# Shaping a minibinder against the ribonuclease VapC

VapC is a bacterial ribonuclease. The site considered here combines an exposed stretch of backbone running into a strand, a patch of aromatic and aliphatic side chains, and a nearby glutamate.

The target sequence: MKHYLIDTNIAIFYIKGKFDLKTKFDSLSIENCFISEITLAELKFGVENSKSVEKNRIALNKFLLGMNVLPILTCLDLYAKEKARLRKLGTPIADFDLLIGATAIVYNMVMVTNNTHHFDRINGINLEDWTKN

The starting binder, 78 residues long: MKLKEKFSKDFLNLLYTELKPNLKYKKMTEKRIEIQTEIIYNLAKKFGIKVPKKDVKEAVKEAIELYKKGEMDKIVPV

The predicted pose of the binder on its target:
Amino acid sequence: MKHYLIDTNIAIFYIKGKFDLKTKFDSLSIENCFISEITLAELKFGVENSKSVEKNRIALNKFLLGMNVLPILTCLDLYAKEKARLRKLGTPIADFDLLIGATAIVYNMVMVTNNTHHFDRINGINLEDWTKN
Amino acid sequence: MKLKEKFSKDFLNLLYTELKPNLKYKKMTEKRIEIQTEIIYNLAKKFGIKVPKKDVKEAVKEAIELYKKGEMDKIVPV
């Protein structure tokens, strides 16, 4: 069974009904889609920083009923190893992106993002962009 | 309690870590139990913890029952 790790931007697009992502998630079954705790933290911040906090909190909670959440604790060793490697190469990745990417590797998932160039230098990562045909 | 008698400390920590975030937000249907079982089994194998998949499924179901009783923290070693 193929499993997908959804990055923060894709999750936001889905909640807002952008890029026909509802059709894509329906075709793959949302039970096969996952988010990192890092993405969950970013989504919770987005709610608290919004103009319509209560409305957006309700929307996030509905989204979370359908989404599986992956913990970050099991990903920290790989994150540290990859961060050191990329720093030595002079091609670092932002920490939240690297933590999410490490999650995709640890859990053997395809990472879904609209910013594939942010992640493609992580060793072993498999990427898809569901915002493009 | 069967979990601490049957499973290693490393497996019980993995079980707790992986399962608890999802129990807060979701009703655990049979389909979701199978998905969680698969995730935990594959992680255990990746980390060198040898546990049959059927035993992982039993542990997941027992942990869910402990959560319903407010007792899930009891599977974590002190």

All structures and changes in binding described here are computed, not measured. Each design is compared with the baseline, the best design so far, and its mutations carry forward only if it becomes the new baseline. Target residues are called that explicitly; all others are the binder's.

## The second helix and the loop after it

What happens with phenylalanine in place of Glu18 and tyrosine in place of Lys26? Glu18 rests against target Pro71 and hydrogen-bonds to target Tyr107, while Lys26 bonds to the backbone of target Met67. Predicted binding is weaker, and no reliable complex emerges. Either lost hydrogen bond, or the added bulk, could be responsible.

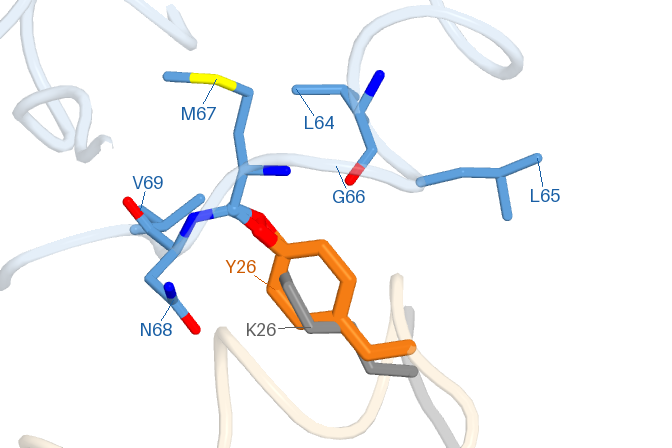
Tyrosine (orange) in place of Lys26 (gray), beside target Leu64 through Val69 (blue). In every panel, a dashed line is a polar contact in that particular model; the text goes by what most predictions agree on, which may be fewer bonds.

How about tryptophan in place of Asn22, with arginine in place of Lys26? The original residues hydrogen-bond to the backbone of target Val69 and Met67, respectively. This design is predicted to bind worse and has no dependable placement. Larger side chains may fit poorly so close to the target's backbone.

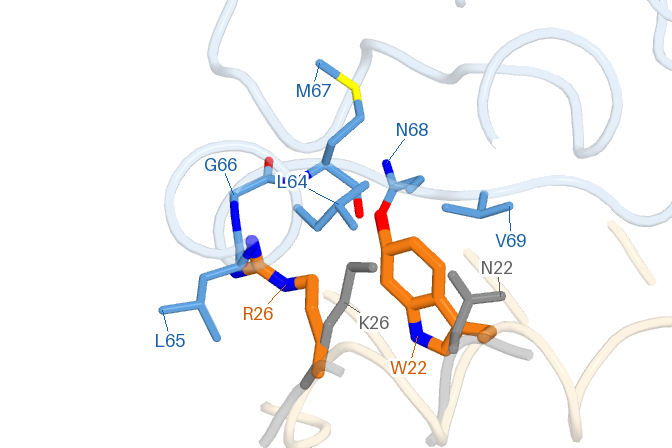
Arginine in place of Lys26 and tryptophan in place of Asn22, along target Leu64 through Val69.

## The third helix and the loop before it

What does leucine in place of Gln36 do, alongside tryptophan in place of Met72? Gln36 grazes target Asn68, and Met72, in the fifth helix, has no lasting contact. The pair is predicted to be neutral. Neither new side chain engages the target, although contacts appear elsewhere, including a hydrogen bond from Arg32 to target Asn68.

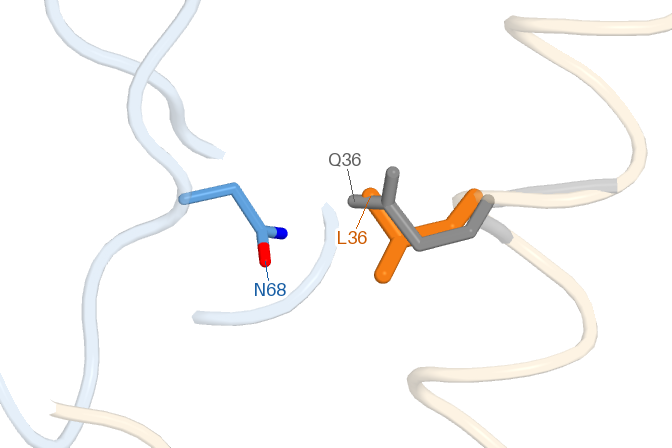
Leucine in place of Gln36, near target Asn68.

What about alanine in place of Lys31? This third-helix lysine forms a salt bridge with target Glu31. The mutation is predicted to be deleterious, leaving the binder's position uncertain. Alanine has neither the reach nor the charge to pair with glutamate, which probably explains the loss.

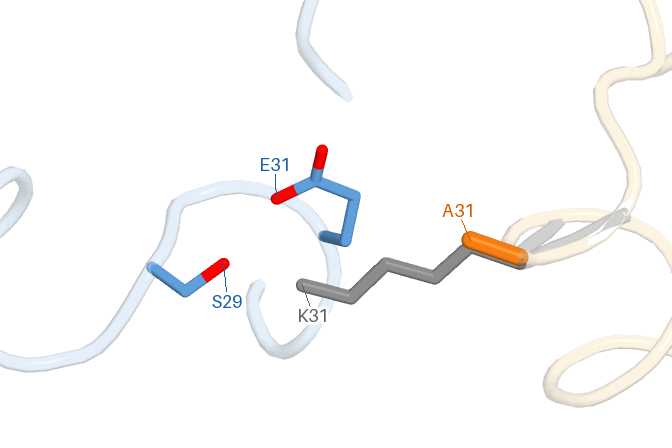
Alanine in place of Lys31, overlaid on the earlier pose near target Ser29 and Glu31.

How does glycine in place of Lys26 fare? The lysine reaches from the loop to the backbone of target Met67. The modelled interface improves, and this becomes the baseline. Gly26 only brushes target Leu65 and Gly66, but Arg32 now lies against target Gly66 and Gln36 hydrogen-bonds to target Asn68. A smaller, more flexible loop residue may let the third helix settle closer.

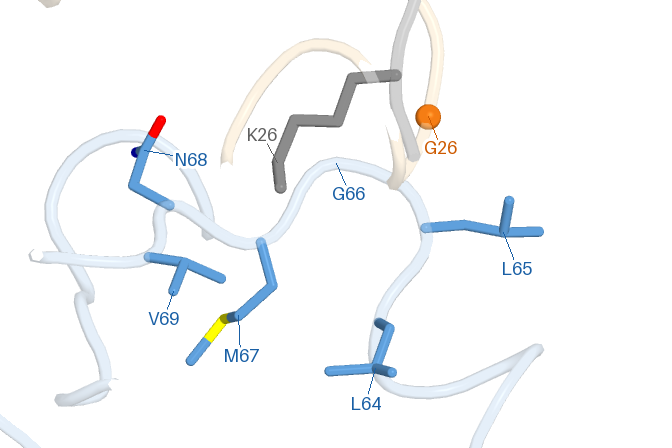
Glycine in place of Lys26, beside target Leu64 through Val69.

## Around target Glu31 and Phe34

What comes of arginine in place of Lys31 and histidine in place of Ile35? Both old residues meet target Glu31, and Ile35 also covers target Phe34. The design is expected to be a much weaker binder, with no convincing bound arrangement. Arginine keeps the charge, so a polar ring at the hydrophobic contact is the likelier problem, though neither mutation is tested alone.

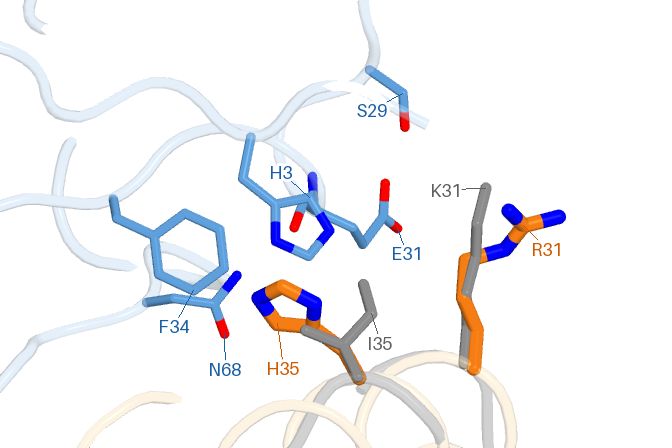
Histidine in place of Ile35 and arginine in place of Lys31, overlaid on the earlier pose near target Glu31 and Phe34.

And isoleucine in place of Glu18, with valine in place of Ile35? Glu18 touches target Pro71 and Tyr107; Ile35 touches target Glu31 and Phe34. Predicted binding is stronger, and both mutations join the baseline. Val35 keeps the same partners, Ile18 meets its two only lightly, and Lys46 gains a hydrogen bond to the backbone of target Ile105. Compact nonpolar side chains may seat the helices better, but the credit cannot be divided.

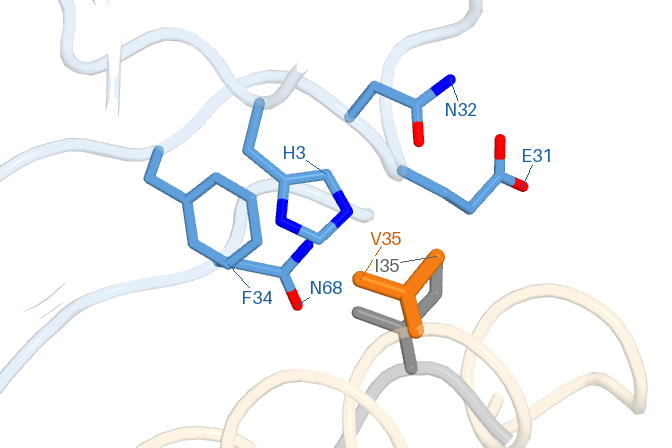
Valine in place of Ile35, near target Glu31, Phe34 and Asn68.

What does this baseline make of alanine in place of Lys31, plus tryptophan in place of Met72? Lys31 now hydrogen-bonds to target Ser29 and leans on target Glu31; Met72 has no steady partner. The design is predicted to bind worse. Ala31 still touches the glutamate but loses the hydrogen bond, and Trp72 adds no contact. The earlier single mutation points to the missing lysine as the cause.

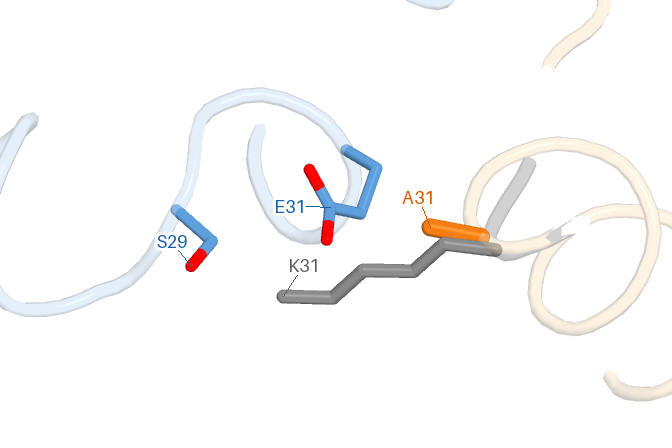
Alanine in place of Lys31, beside target Ser29 and Glu31.

## The aromatic patch and the second helix

How is tyrosine in place of Ile39 received? The isoleucine sits against target Phe34. The modelled interface deteriorates sharply, and the binder cannot be placed with confidence. A long, rigid ring with a polar tip is probably too much for this space.

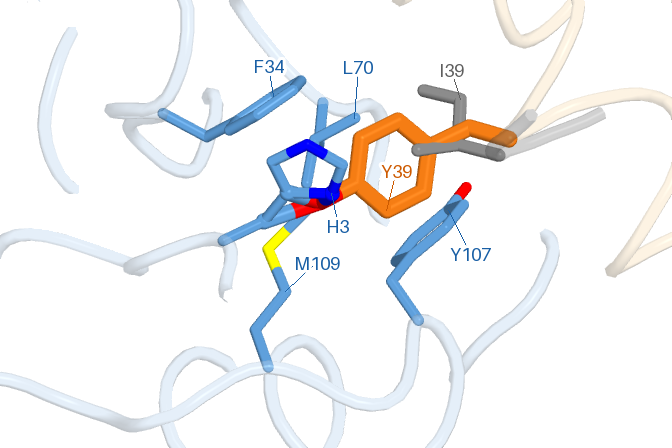
Tyrosine in place of Ile39, among target His3, Phe34, Leu70, Tyr107 and Met109.

What follows from threonine in place of Asn22 and methionine in place of Leu43? Asn22 bonds to the backbone of target Val69, and Leu43 contacts target Thr74 and Tyr107. This design is predicted to bind better and becomes the baseline. Thr22 keeps the bond and adds contact with target Asn68, Met43 lies across target Val106 and Tyr107, and Pro21 gains target Val69 and Pro71. A closer fit along the strand may contribute.

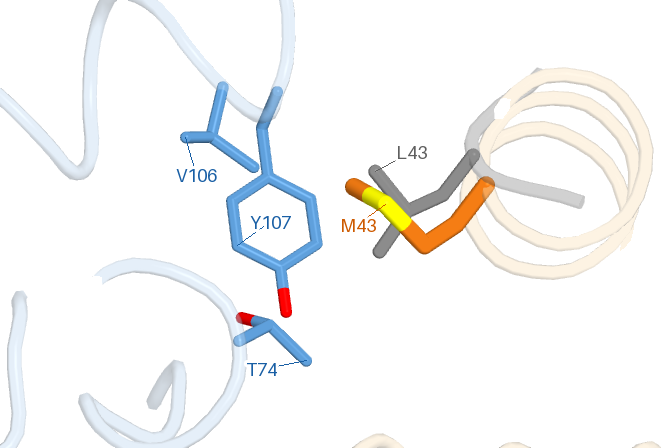
Methionine in place of Leu43, near target Thr74, Val106 and Tyr107.

What about serine in place of Lys20? This second-helix lysine has no persistent target contact. Predicted binding is about the same. Serine has none either, so the position probably lies outside the interface.

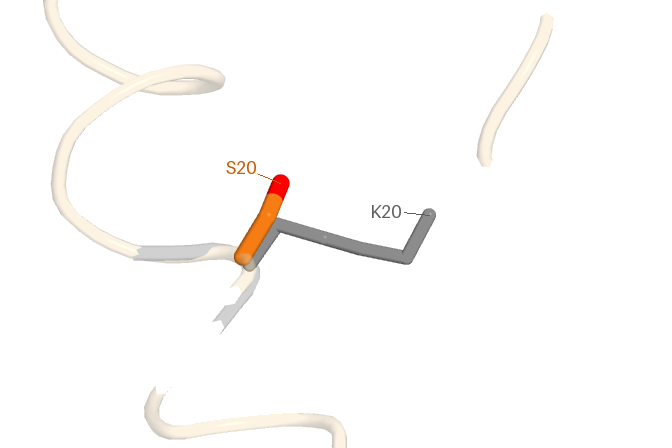
Serine in place of Lys20, with no target residue close enough to show.

What happens with asparagine in place of Thr22 and leucine in place of Ile39? Thr22 engages target Asn68 and Val69, and Ile39 meets target Phe34. The pair is predicted to be deleterious. Leu39 still reaches the ring and Asn22 keeps the backbone bond, but Pro21 loses its recent gains. That suggests threonine helps position the second helix, although leucine's shape could also cost something.

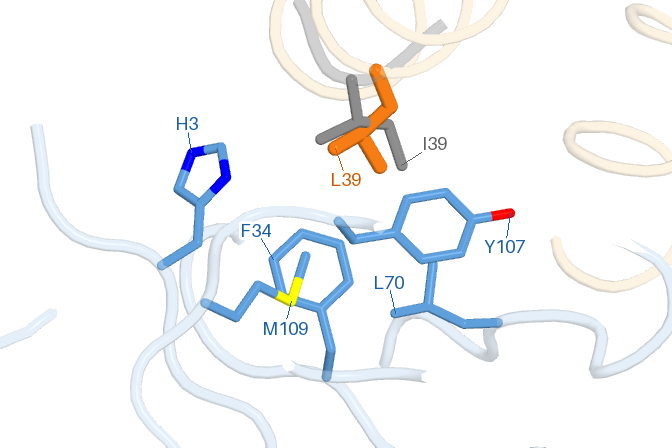
Leucine in place of Ile39, near target Phe34, Leu70 and Tyr107.

## The rim and the fifth helix

How does glutamine in place of Glu38 fare? The glutamate rests against target His3. The mutation is predicted to be neutral. Gln38 only skims the histidine, suggesting that neither this contact nor the charge matters much.

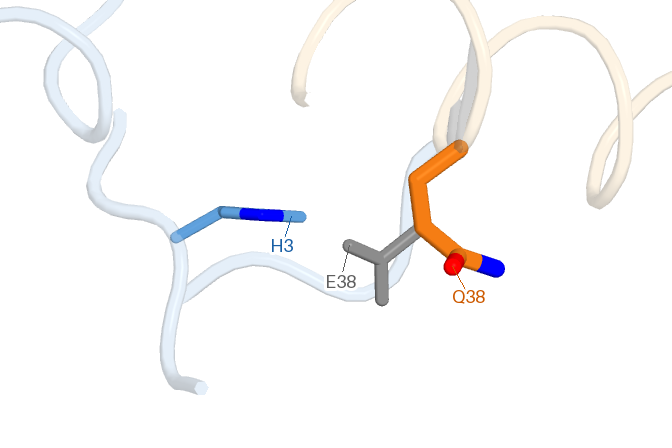
Glutamine in place of Glu38, beside target His3.

And leucine in place of Ile75? This fifth-helix residue has no regular partner on the target. The modelled interface is essentially unchanged, as seems reasonable for a conservative swap that creates no contact.

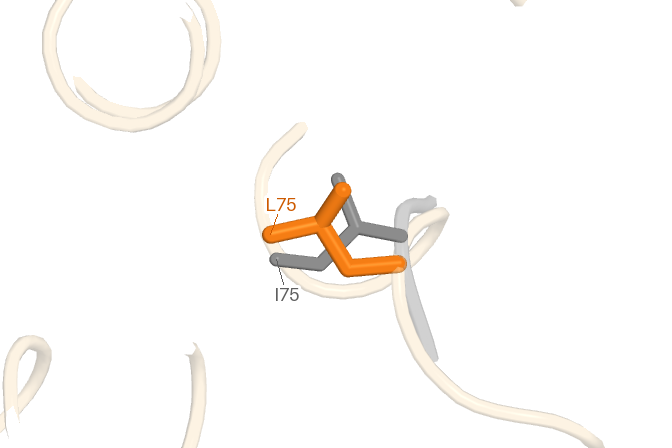
Leucine in place of Ile75, with no target residue near enough to draw.

## The loop and the length of the third helix

What do leucine in place of Gly26 and arginine in place of Glu38 bring? Gly26 lightly meets target Leu64, Leu65 and Met67, while Glu38 touches target His3. Predicted binding is far weaker, with no trustworthy complex. Crowding or stiffening the loop is a plausible cause, though the charge reversal may contribute.

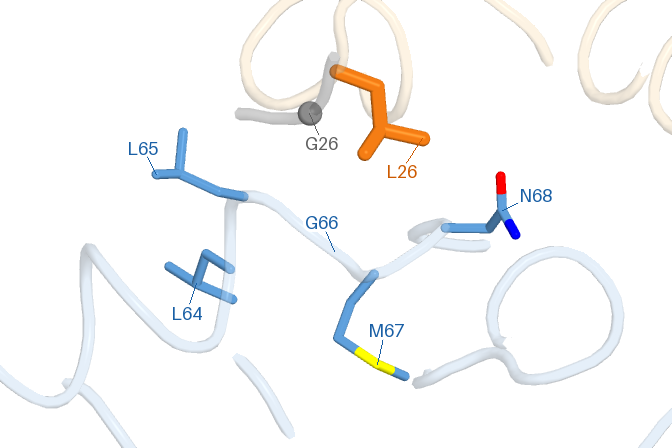
Leucine in place of Gly26, alongside target Leu64 through Asn68.

What about leucine in place of Met43, with asparagine in place of Phe47? Met43 covers target Val106 and Tyr107, and Phe47 has no steady contact in this baseline. The pair is predicted to be neutral. Leu43 holds both partners and adds target Thr74, while Asn47 stays unengaged. Either aliphatic side chain seems to serve at position 43.

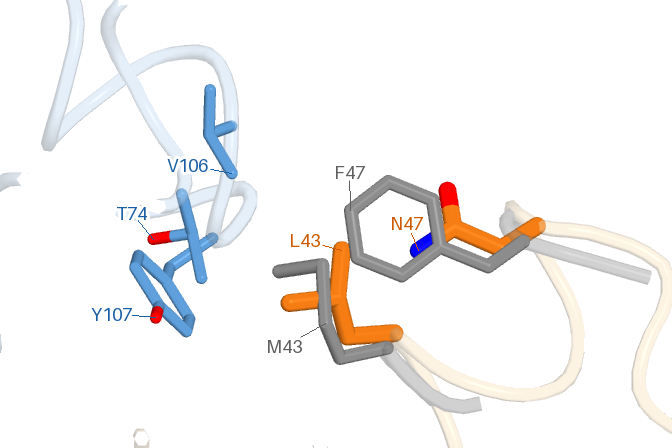
Leucine in place of Met43 and asparagine in place of Phe47, near target Thr74, Val106 and Tyr107.

How do lysine in place of Arg32 and histidine in place of Gln36 perform? Arg32 hydrogen-bonds to the backbone of target Leu65 and Gly66, and both old residues bond to target Asn68. The design is expected to be a stronger binder and becomes the baseline. Lys32 bonds to the backbone of target Leu65, Gly66 and Met67 and touches target Glu31, while His36 retains the bond to target Asn68. Lysine's compact charged tip may suit this cluster of carbonyls, though histidine's share is unknown.

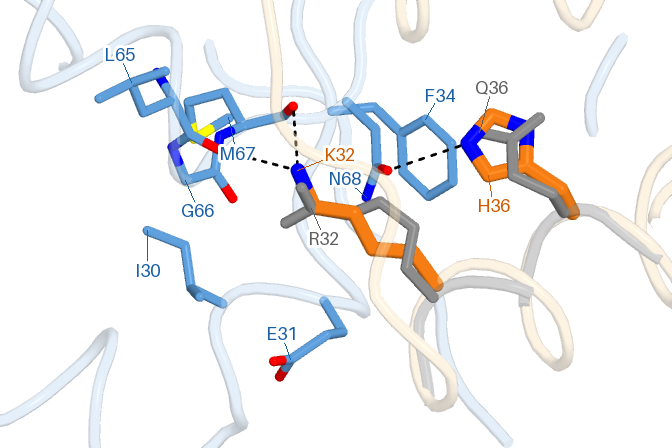
Lysine in place of Arg32 and histidine in place of Gln36, near target Glu31 and Leu65 through Asn68.

What does glutamine in place of Gly26 do? The glycine makes glancing contact with target Leu64, Leu65 and Met67. The mutation is predicted to be strongly deleterious. Gln26 brushes target Met67, Asn68 and Val69, while Thr17, Pro21 and Thr22 lose or exchange contacts. A side chain here appears to shift the second helix.

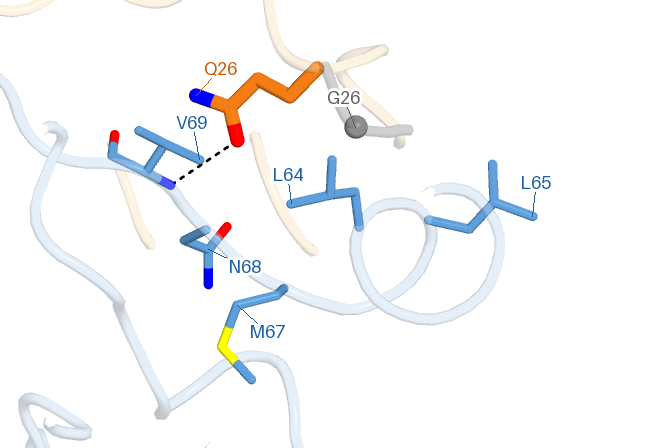
Glutamine in place of Gly26, near target Leu65, Met67, Asn68 and Val69.

What happens with proline in place of Ile18 and leucine in place of Lys32? Ile18 now rests on target Tyr107, and Lys32 bonds to the backbone of target Leu65 through Met67. The design is predicted to bind far worse and finds no reliable placement. Proline may distort the second helix, and leucine cannot make lysine's hydrogen bonds; either could explain the result.

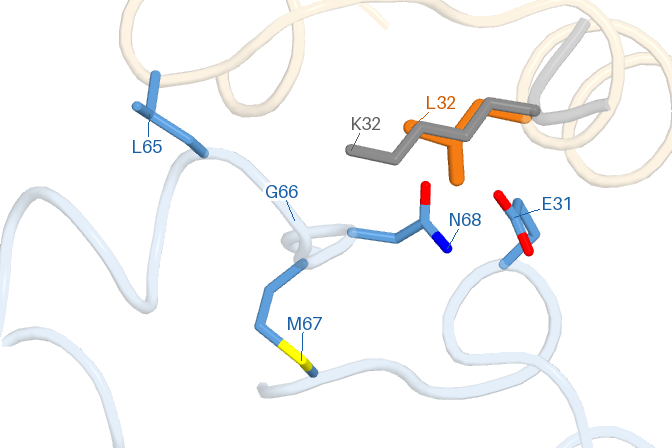
Leucine in place of Lys32, overlaid on the earlier pose near target Glu31 and Leu65 through Asn68.

## The whole interface

The best design carries Ile18, Thr22, Gly26, Lys32, Val35, His36 and Met43. It is predicted to bind far better than the starting design, with a confidently modelled interface.

Its sequence: MKLKEKFSKDFLNLLYTILKPTLKYGKMTEKKIEVHTEIIYNMAKKFGIKVPKKDVKEAVKEAIELYKKGEMDKIVPV

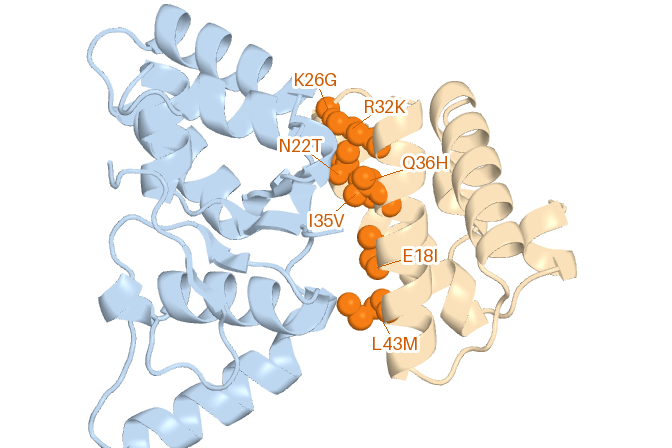
The final complex, with the target pale blue, the binder pale orange and the mutated side chains as orange spheres.

The predictions favor a binder that hydrogen-bonds along target Leu65 through Val69, using lysine at 32, threonine at 22 and a polar partner for target Asn68, such as histidine, at 36. They favor glycine at 26 and lysine at 31, near target Glu31, and single mutations support both choices.

Over target Phe34, Val106 and Tyr107, they favor moderately sized nonpolar side chains: isoleucine at 18 and 39, valine at 35, and methionine or leucine at 43. Positions 20, 47 and 75 appear tolerant of the changes tried, as does 38 of glutamine.

They argue against a sizeable side chain at 26, tyrosine at 39 and alanine at 31. Less certainly, since these came in pairs, they also disfavor proline or phenylalanine at 18, tryptophan at 22, leucine at 32 and histidine at 35.